Designing a nanobody against a bacterial nucleoid-associated protein

The target is the nucleoid-associated protein IPV69_06990: MPAMLAKARELQEKMKTMQEELVRRTVTAEAGGGMVEATCNGKMELVKLRIDKSKVDPNDTELIEDLTVAAVHAAQVKAANMAKAEMERIAGSLGLPPGVLPGM

The starting nanobody, numbered sequentially along its chain, is: QVQLVESGGGLVQPGRSLRLSCAASGYTFDYYEMAWYRQAPGKQRELVASIFSSGRIYYADSVKGRFTISRDNGKNTVYLQMNSLKPEDTAVYYCNVEYYAYWGQGTQVTVSS

Predicted complex (target, then binder):
Amino acid sequence: MPAMLAKARELQEKMKTMQEELVRRTVTAEAGGGMVEATCNGKMELVKLRIDKSKVDPNDTELIEDLTVAAVHAAQVKAANMAKAEMERIAGSLGLPPGVLPGM
Amino acid sequence: QVQLVESGGGLVQPGRSLRLSCAASGYTFDYYEMAWYRQAPGKQRELVASIFSSGRIYYADSVKGRFTISRDNGKNTVYLQMNSLKPEDTAVYYCNVEYYAYWGQGTQVTVSS
């Protein structure tokens, strides 16, 4: 009982620290072969957007809008995968099987 | 797991047509934009055509008026109709769902006398 309670507390502390650190990590994705680039943090929040005027007509706002949605979505998928990989690393460091972490 | 399989490539003479297909499985097709990219030897991969989630369609200037992208959601398939083919269209053509996660193996298109 005490050892299992200590293990659970350690898991909670590692998960809290991991989530606080994810805000500081970023991933980048692009759409249109580099016409639009989006950067998200590990909490899937958009933190930067870059539109390359040498590759896309700045007056074609409909294209820019569509490419932005695509780039942001791709960056969010990468961020979700990064967060999942960190959860699996924490589970492994505690000797837990994959997929047993709460909220996973 | 999403799998993308391109088909329909081949060797054709200039001025002829080809229709490429990209069959998708293992994912909900309607929620993602689909695109065709191409890569010629020694060149960087370039965007050829896209159907965006909004329904709007994009074509690179080099293919406007000659290529048509379309989608059949009931068959989970995206098509690229390529008319009036030129030697400059020679490349491996890839279909793509989302930039990093879902690419096919590619299908070779060669336009040559």

Nothing here is measured in a laboratory; every structure and outcome is a computational prediction.

1. Problem: What happens if we change the binder's tyrosine 58 to serine and tyrosine 100 to histidine? Solution: The variant comes out far behind the start in the prediction. Tyr58, in binding loop CDR2, originally rests on target Leu63, and Tyr100, in CDR3, on target Val77. No reliable complex is modelled, and either replacement could be responsible.

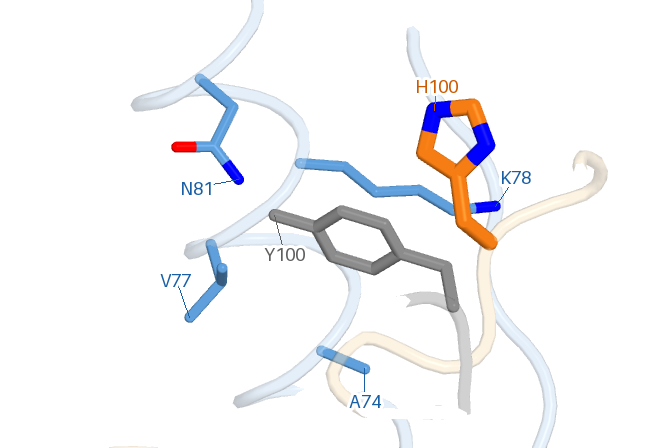
Tyrosine 100 to histidine near target Val77 and Lys78, with the old side chain gray, the new one orange and target residues blue. Each close-up shows one of several predicted models, with close polar atoms joined by dashes; the text counts only contacts that most of the models share.

2. Problem: What about arginine 56 to tyrosine with tyrosine 100 to phenylalanine? Solution: Predicted binding is greatly reduced, with no dependable pose. Tyrosine cannot reproduce the salt bridges from CDR2's Arg56 to target Glu65 and Asp66, though the hydroxyl lost at position 100 may also matter.

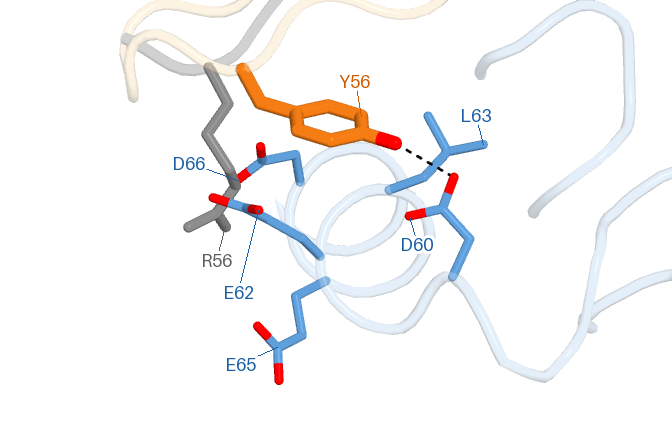
Arginine 56 to tyrosine near target Glu62, Glu65 and Asp66.

3. Problem: How does alanine 101 to leucine, in CDR3, fare? Solution: Predicted binding is essentially unchanged. Alanine has no steady contact, while leucine reaches target Ala74 and Lys78, so extra contact need not bring a gain. The start remains the best design so far.

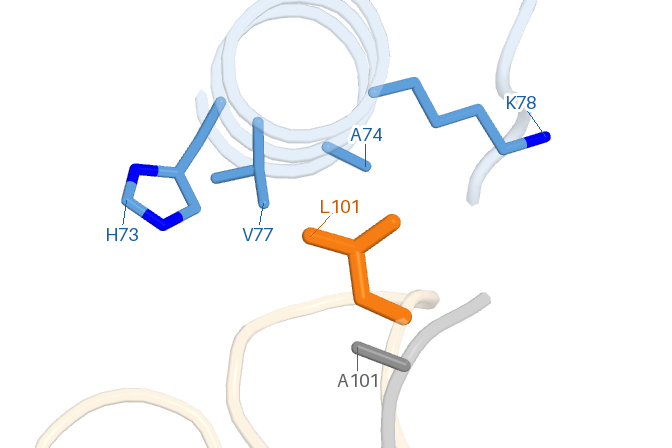
Alanine 101 to leucine near target Ala74 and Lys78.

4. Problem: What follows from tyrosine 32 to tryptophan, phenylalanine 52 to tryptophan and tyrosine 99 to arginine? Solution: The set is predicted to be tolerated, without gain, and is not kept. Position 32 still makes no steady contact. Trp52 keeps target Asp66 and Leu67 but trades Leu63 for Ala70. Where Tyr99 grazes target Ala74, arginine lies against Ala70 and His73 and forms backbone hydrogen bonds. Binder Ser54 loses its hydrogen bond to target Asp66, so gains and losses may cancel.

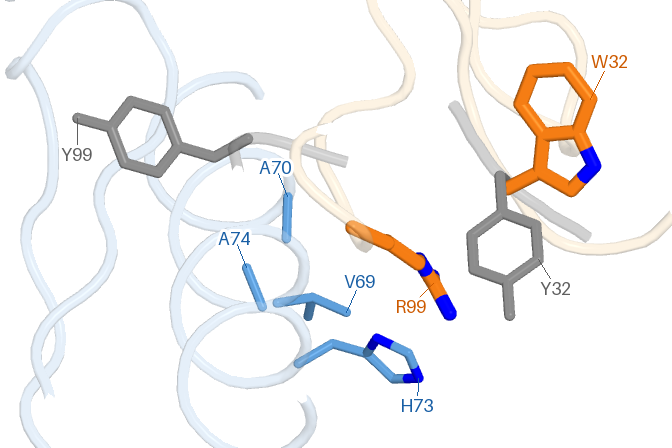
Tyrosine 99 to arginine and tyrosine 32 to tryptophan near target Ala70, His73 and Ala74.

5. Problem: What does serine 54 to isoleucine do in CDR2? Solution: It is predicted to be severely damaging, leaving no credible pose. Serine hydrogen-bonds to target Asp66. Since the previous variant loses that bond without overall cost, the trouble may also be a bulky, nonpolar branch beside a carboxylate.

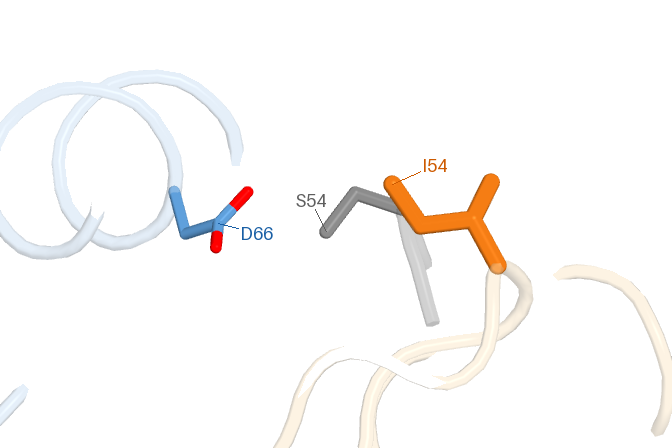
Serine 54 to isoleucine near target Asp66, overlaid on the earlier pose.

6. Problem: And tyrosine 32 to proline, in CDR1? Solution: The modelled interaction gets stronger, making this the best design so far. Tyrosine has no steady partner, whereas proline sits against Val69, Ala70 and His73 on the target's helix. Its compact ring probably fits this surface and steadies the loop. Binder Glu33 also gains a hydrogen bond to the backbone of target Gly32, and binder Tyr58 reaches target Met35.

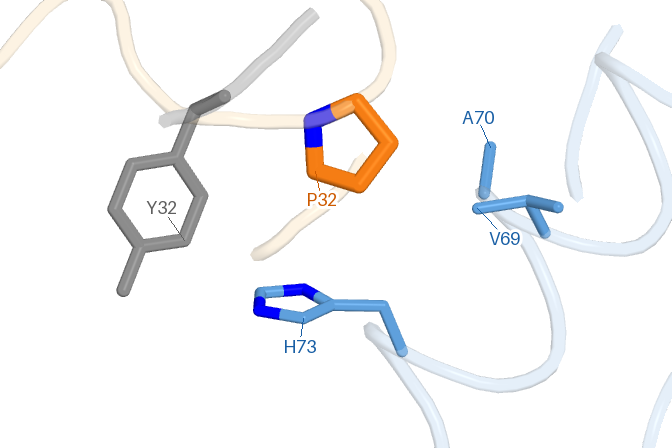
Tyrosine 32 to proline near target Val69, Ala70 and His73.

7. Problem: With Pro32 in place, what does alanine 101 to leucine do? Solution: Predicted binding is again about level, and alanine stays. Leucine now touches target Val77, and binder Tyr100 gains a hydrogen bond to target Glu30, apparently without net benefit.

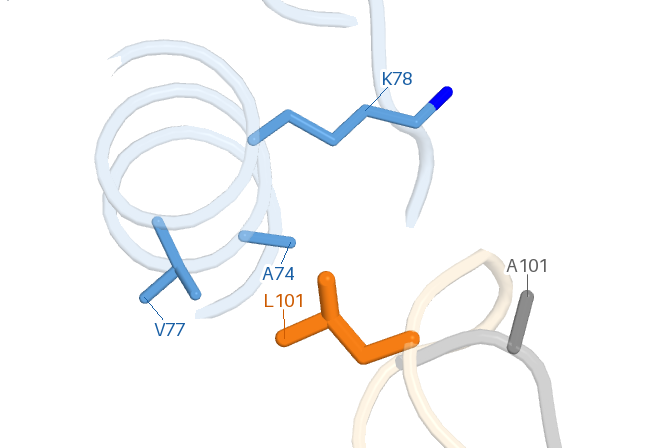
Alanine 101 to leucine near target Val77.

8. Problem: Suppose we combine phenylalanine 52 to alanine, arginine 56 to histidine and glutamate 98 to isoleucine? Solution: The prediction puts this far behind the best design so far, with no settled pose. Alanine removes the ring covering target Leu63, Asp66 and Leu67, and mostly neutral histidine is a poor substitute in the Asp66 salt bridge. Glu98 only brushes target Ala74, but the three effects cannot be separated.

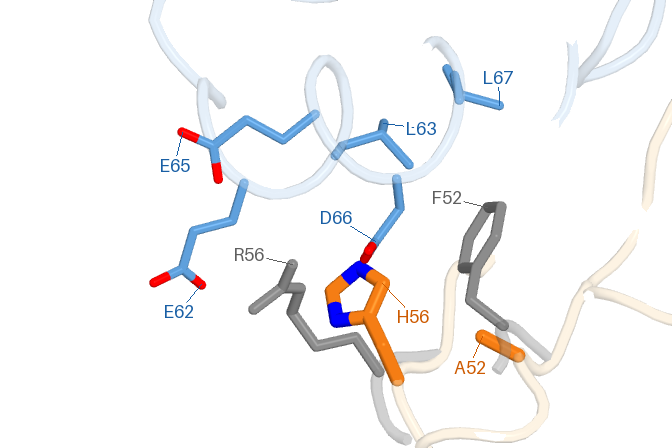
Arginine 56 to histidine and phenylalanine 52 to alanine near target Leu63, Asp66 and Leu67, overlaid on the earlier pose.

9. Problem: How do glutamate 33 to tryptophan and tyrosine 99 to phenylalanine fare? Solution: They are predicted to diminish binding sharply, and no trustworthy complex emerges. Tyr99 has no steady contact to lose, so suspicion falls on replacing Glu33, which hydrogen-bonds to the backbone of target Gly32.

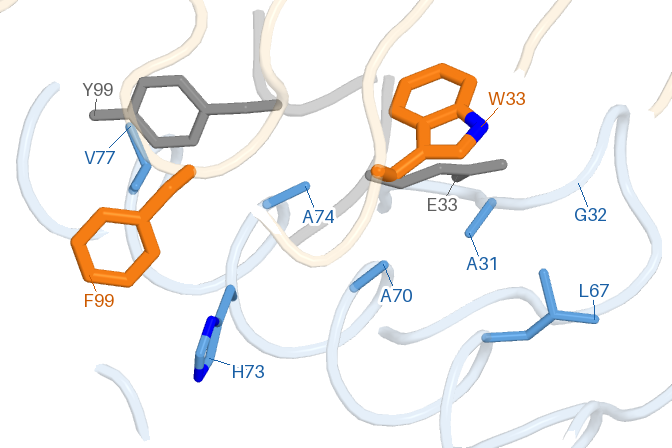
Glutamate 33 to tryptophan and tyrosine 99 to phenylalanine near target Gly32, Ala70 and Ala74.

10. Problem: What about glutamate 33 to leucine alone? Solution: The modelled interaction gets much weaker, again without a reliable pose. Leucine's side chain cannot hydrogen-bond, which suggests that the exposed backbone of the target's Gly32 loop needs a polar partner.

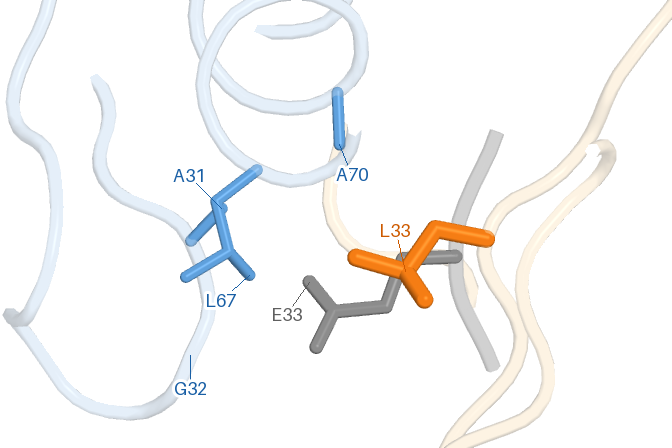
Glutamate 33 to leucine near target Ala31 and Gly32.

11. Problem: What comes of tyrosine 99 to phenylalanine with tyrosine 100 to glutamate? Solution: Predicted binding is about the same, and neither replacement is kept. Phe99 gains contact with target Glu30 and Gly33. Position 100 trades target Val77 for a salt bridge with Lys78, but nearby target Glu30 may repel the new glutamate enough to offset it.

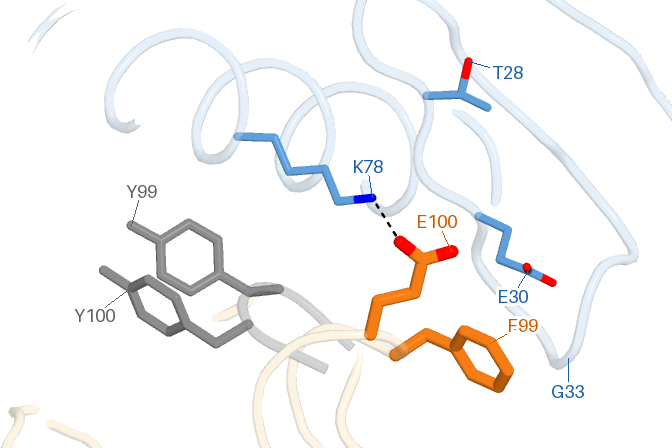
Tyrosine 100 to glutamate and tyrosine 99 to phenylalanine near target Glu30, Gly33 and Lys78.

12. Problem: What if we change tyrosine 31 to histidine, glutamate 33 to aspartate and tyrosine 99 to methionine? Solution: The variant comes out behind in the prediction. Position 31 loses target His73, Asp33 lacks the bond to target Gly32, and Met99 only skims the helix. The pose shifts, and binder Pro32 loses its helix contacts. Aspartate may be too short, though no replacement is isolated.

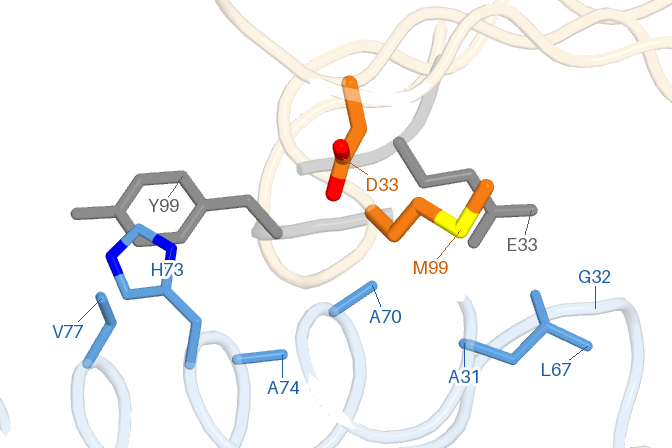
Tyrosine 99 to methionine and glutamate 33 to aspartate near target Gly32, Ala70 and Ala74.

13. Problem: How about tyrosine 99 to serine with tyrosine 100 to aspartate? Solution: The pair is predicted to boost binding and joins Pro32 in the best design so far. Unlike the unengaged tyrosine, Ser99 touches target Ala29 and hydrogen-bonds to the Glu30 backbone. Asp100 gives up target Val77 for a salt bridge with Lys78, without glutamate's close approach to Glu30. Short polar side chains seem to fit here, though the credit cannot be divided.

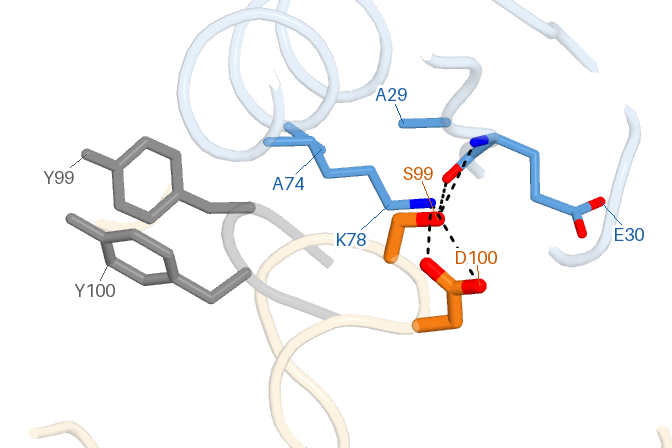
Tyrosine 99 to serine and tyrosine 100 to aspartate near target Ala29, Glu30 and Lys78.

14. Problem: What is the effect of arginine 56 to serine with serine 99 to aspartate? Solution: Both together are predicted to be tolerated, and the best design so far stands. Ser56 replaces the salt bridge to target Asp66 with a hydrogen bond, so positive charge seems dispensable here. Asp99 keeps the backbone bond and pairs with target Lys78, but lies near negative Glu30.

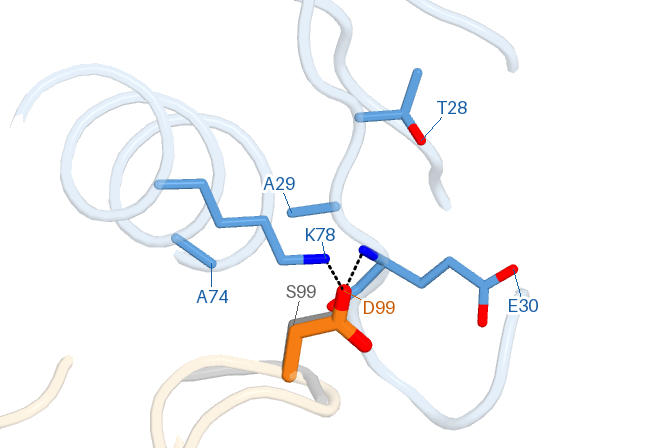
Serine 99 to aspartate near target Glu30 and Lys78.

15. Problem: And serine 99 to aspartate by itself? Solution: Predicted binding hardly moves, so serine stays. The backbone bond survives, and attraction to target Lys78 plausibly balances repulsion from target Glu30.

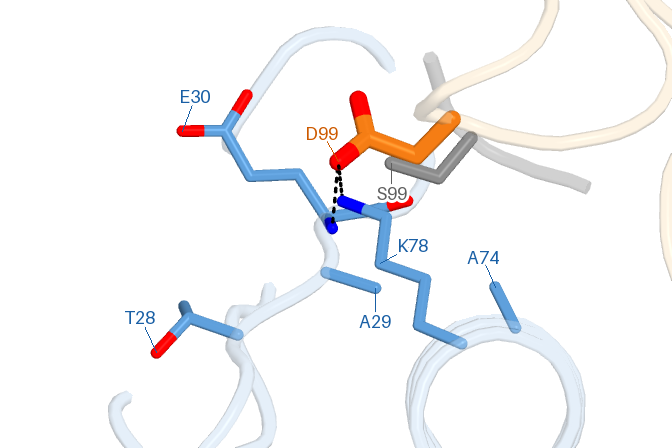
Serine 99 to aspartate near target Ala29, Glu30 and Lys78.

16. Problem: What do tyrosine 31 to phenylalanine, serine 53 to leucine and isoleucine 57 to threonine do? Solution: Predicted binding is improved, and all three enter the best design so far. None of these CDR1 and CDR2 positions steadily touches the target, before or after. Binder Glu98 gains target Ala74, while binder Tyr37 and Tyr58 lose target Gly33 and Leu63, respectively. The contacts do not explain the gain.

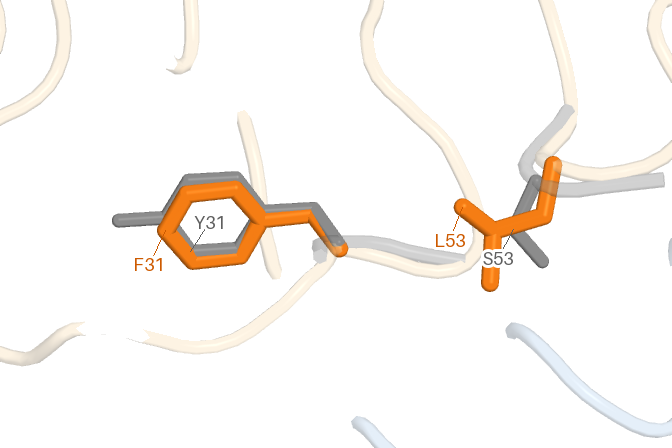
Tyrosine 31 to phenylalanine and serine 53 to leucine, with no target residue close enough to draw.

17. Problem: What does proline 32 to serine do? Solution: The modelled interaction gets weaker, so proline stays. Serine keeps target Ala70 and His73, even hydrogen-bonding to the latter, but loses Val69. The new bond apparently cannot make up for proline's nonpolar surface and rigidity.

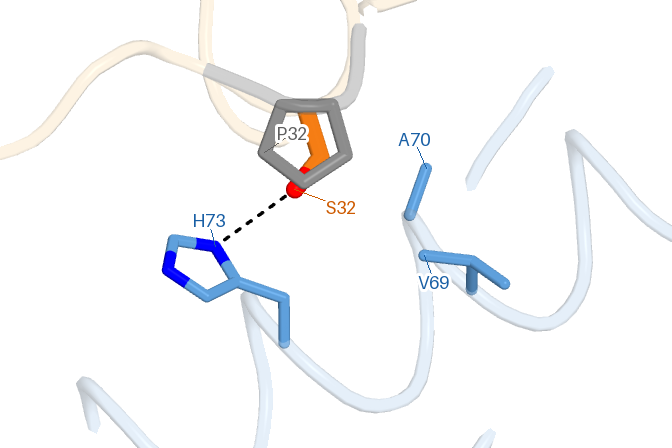
Proline 32 to serine near target Val69, Ala70 and His73.

18. Problem: What happens with proline 32 to leucine, aspartate 100 to serine and tyrosine 102 to leucine? Solution: This combination is predicted to be strongly damaging. Leu32 keeps proline's three target partners, but Ser100 loses the salt bridge to target Lys78, and Leu102 loses tyrosine's contact with target Val77 and hydrogen bond to Asn81. The CDR3 losses are the likelier cause, although proline's rigidity is gone too.

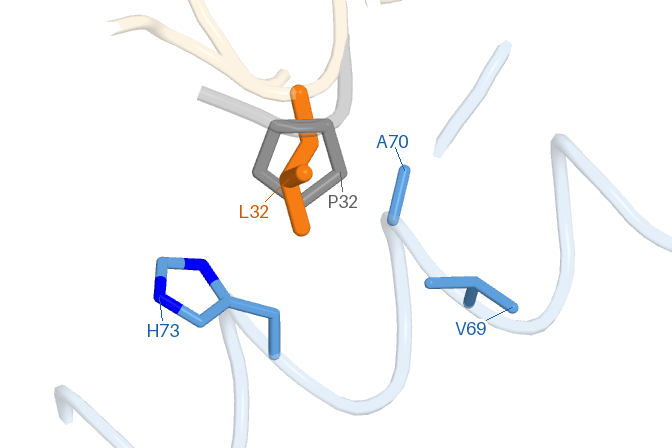
Proline 32 to leucine near target Val69, Ala70 and His73.

The best design overall is variant 16, carrying Phe31, Pro32, Leu53, Thr57, Ser99 and Asp100: QVQLVESGGGLVQPGRSLRLSCAASGYTFDFPEMAWYRQAPGKQRELVASIFLSGRTYYADSVKGRFTISRDNGKNTVYLQMNSLKPEDTAVYYCNVESDAYWGQGTQVTVSS

It comes out far ahead of the start in the prediction, with moderate confidence in its interface.

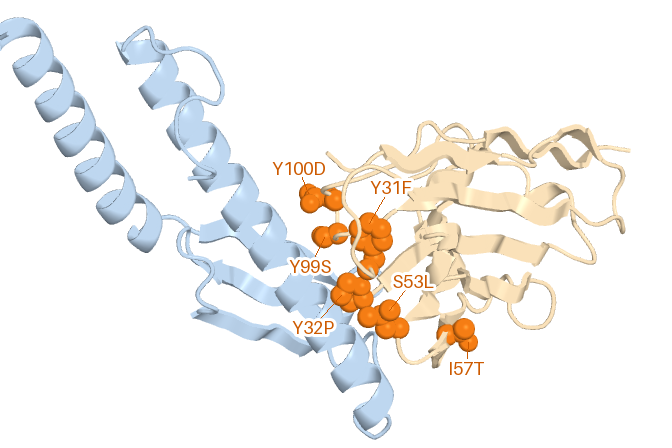
The final complex, with the target pale blue, the binder pale orange and side chains that differ from the start as orange spheres.

What does this target want from a binder? Along its helix, the predictions favor compact, rigid proline at binder position 32, against target Val69, Ala70 and His73, and an aromatic ring at 52, over Leu63 and Leu67. Target Asp66 suits small, polar serine at 54 and arginine or serine at 56. The backbone of the target's Gly32 loop appears to need the reach and polarity of glutamate at 33. In CDR3, the predictions favor serine at 99 for the target's Glu30 backbone together with aspartate at 100 for Lys78, and keeping tyrosine at 102 for Val77 and Asn81.

They argue against large nonpolar side chains at binder positions 33 and 54, and, less certainly, against shortening 33 or removing the rings at 52 and 102. Leucine at 101, or negative charge close to target Glu30, brings no predicted gain.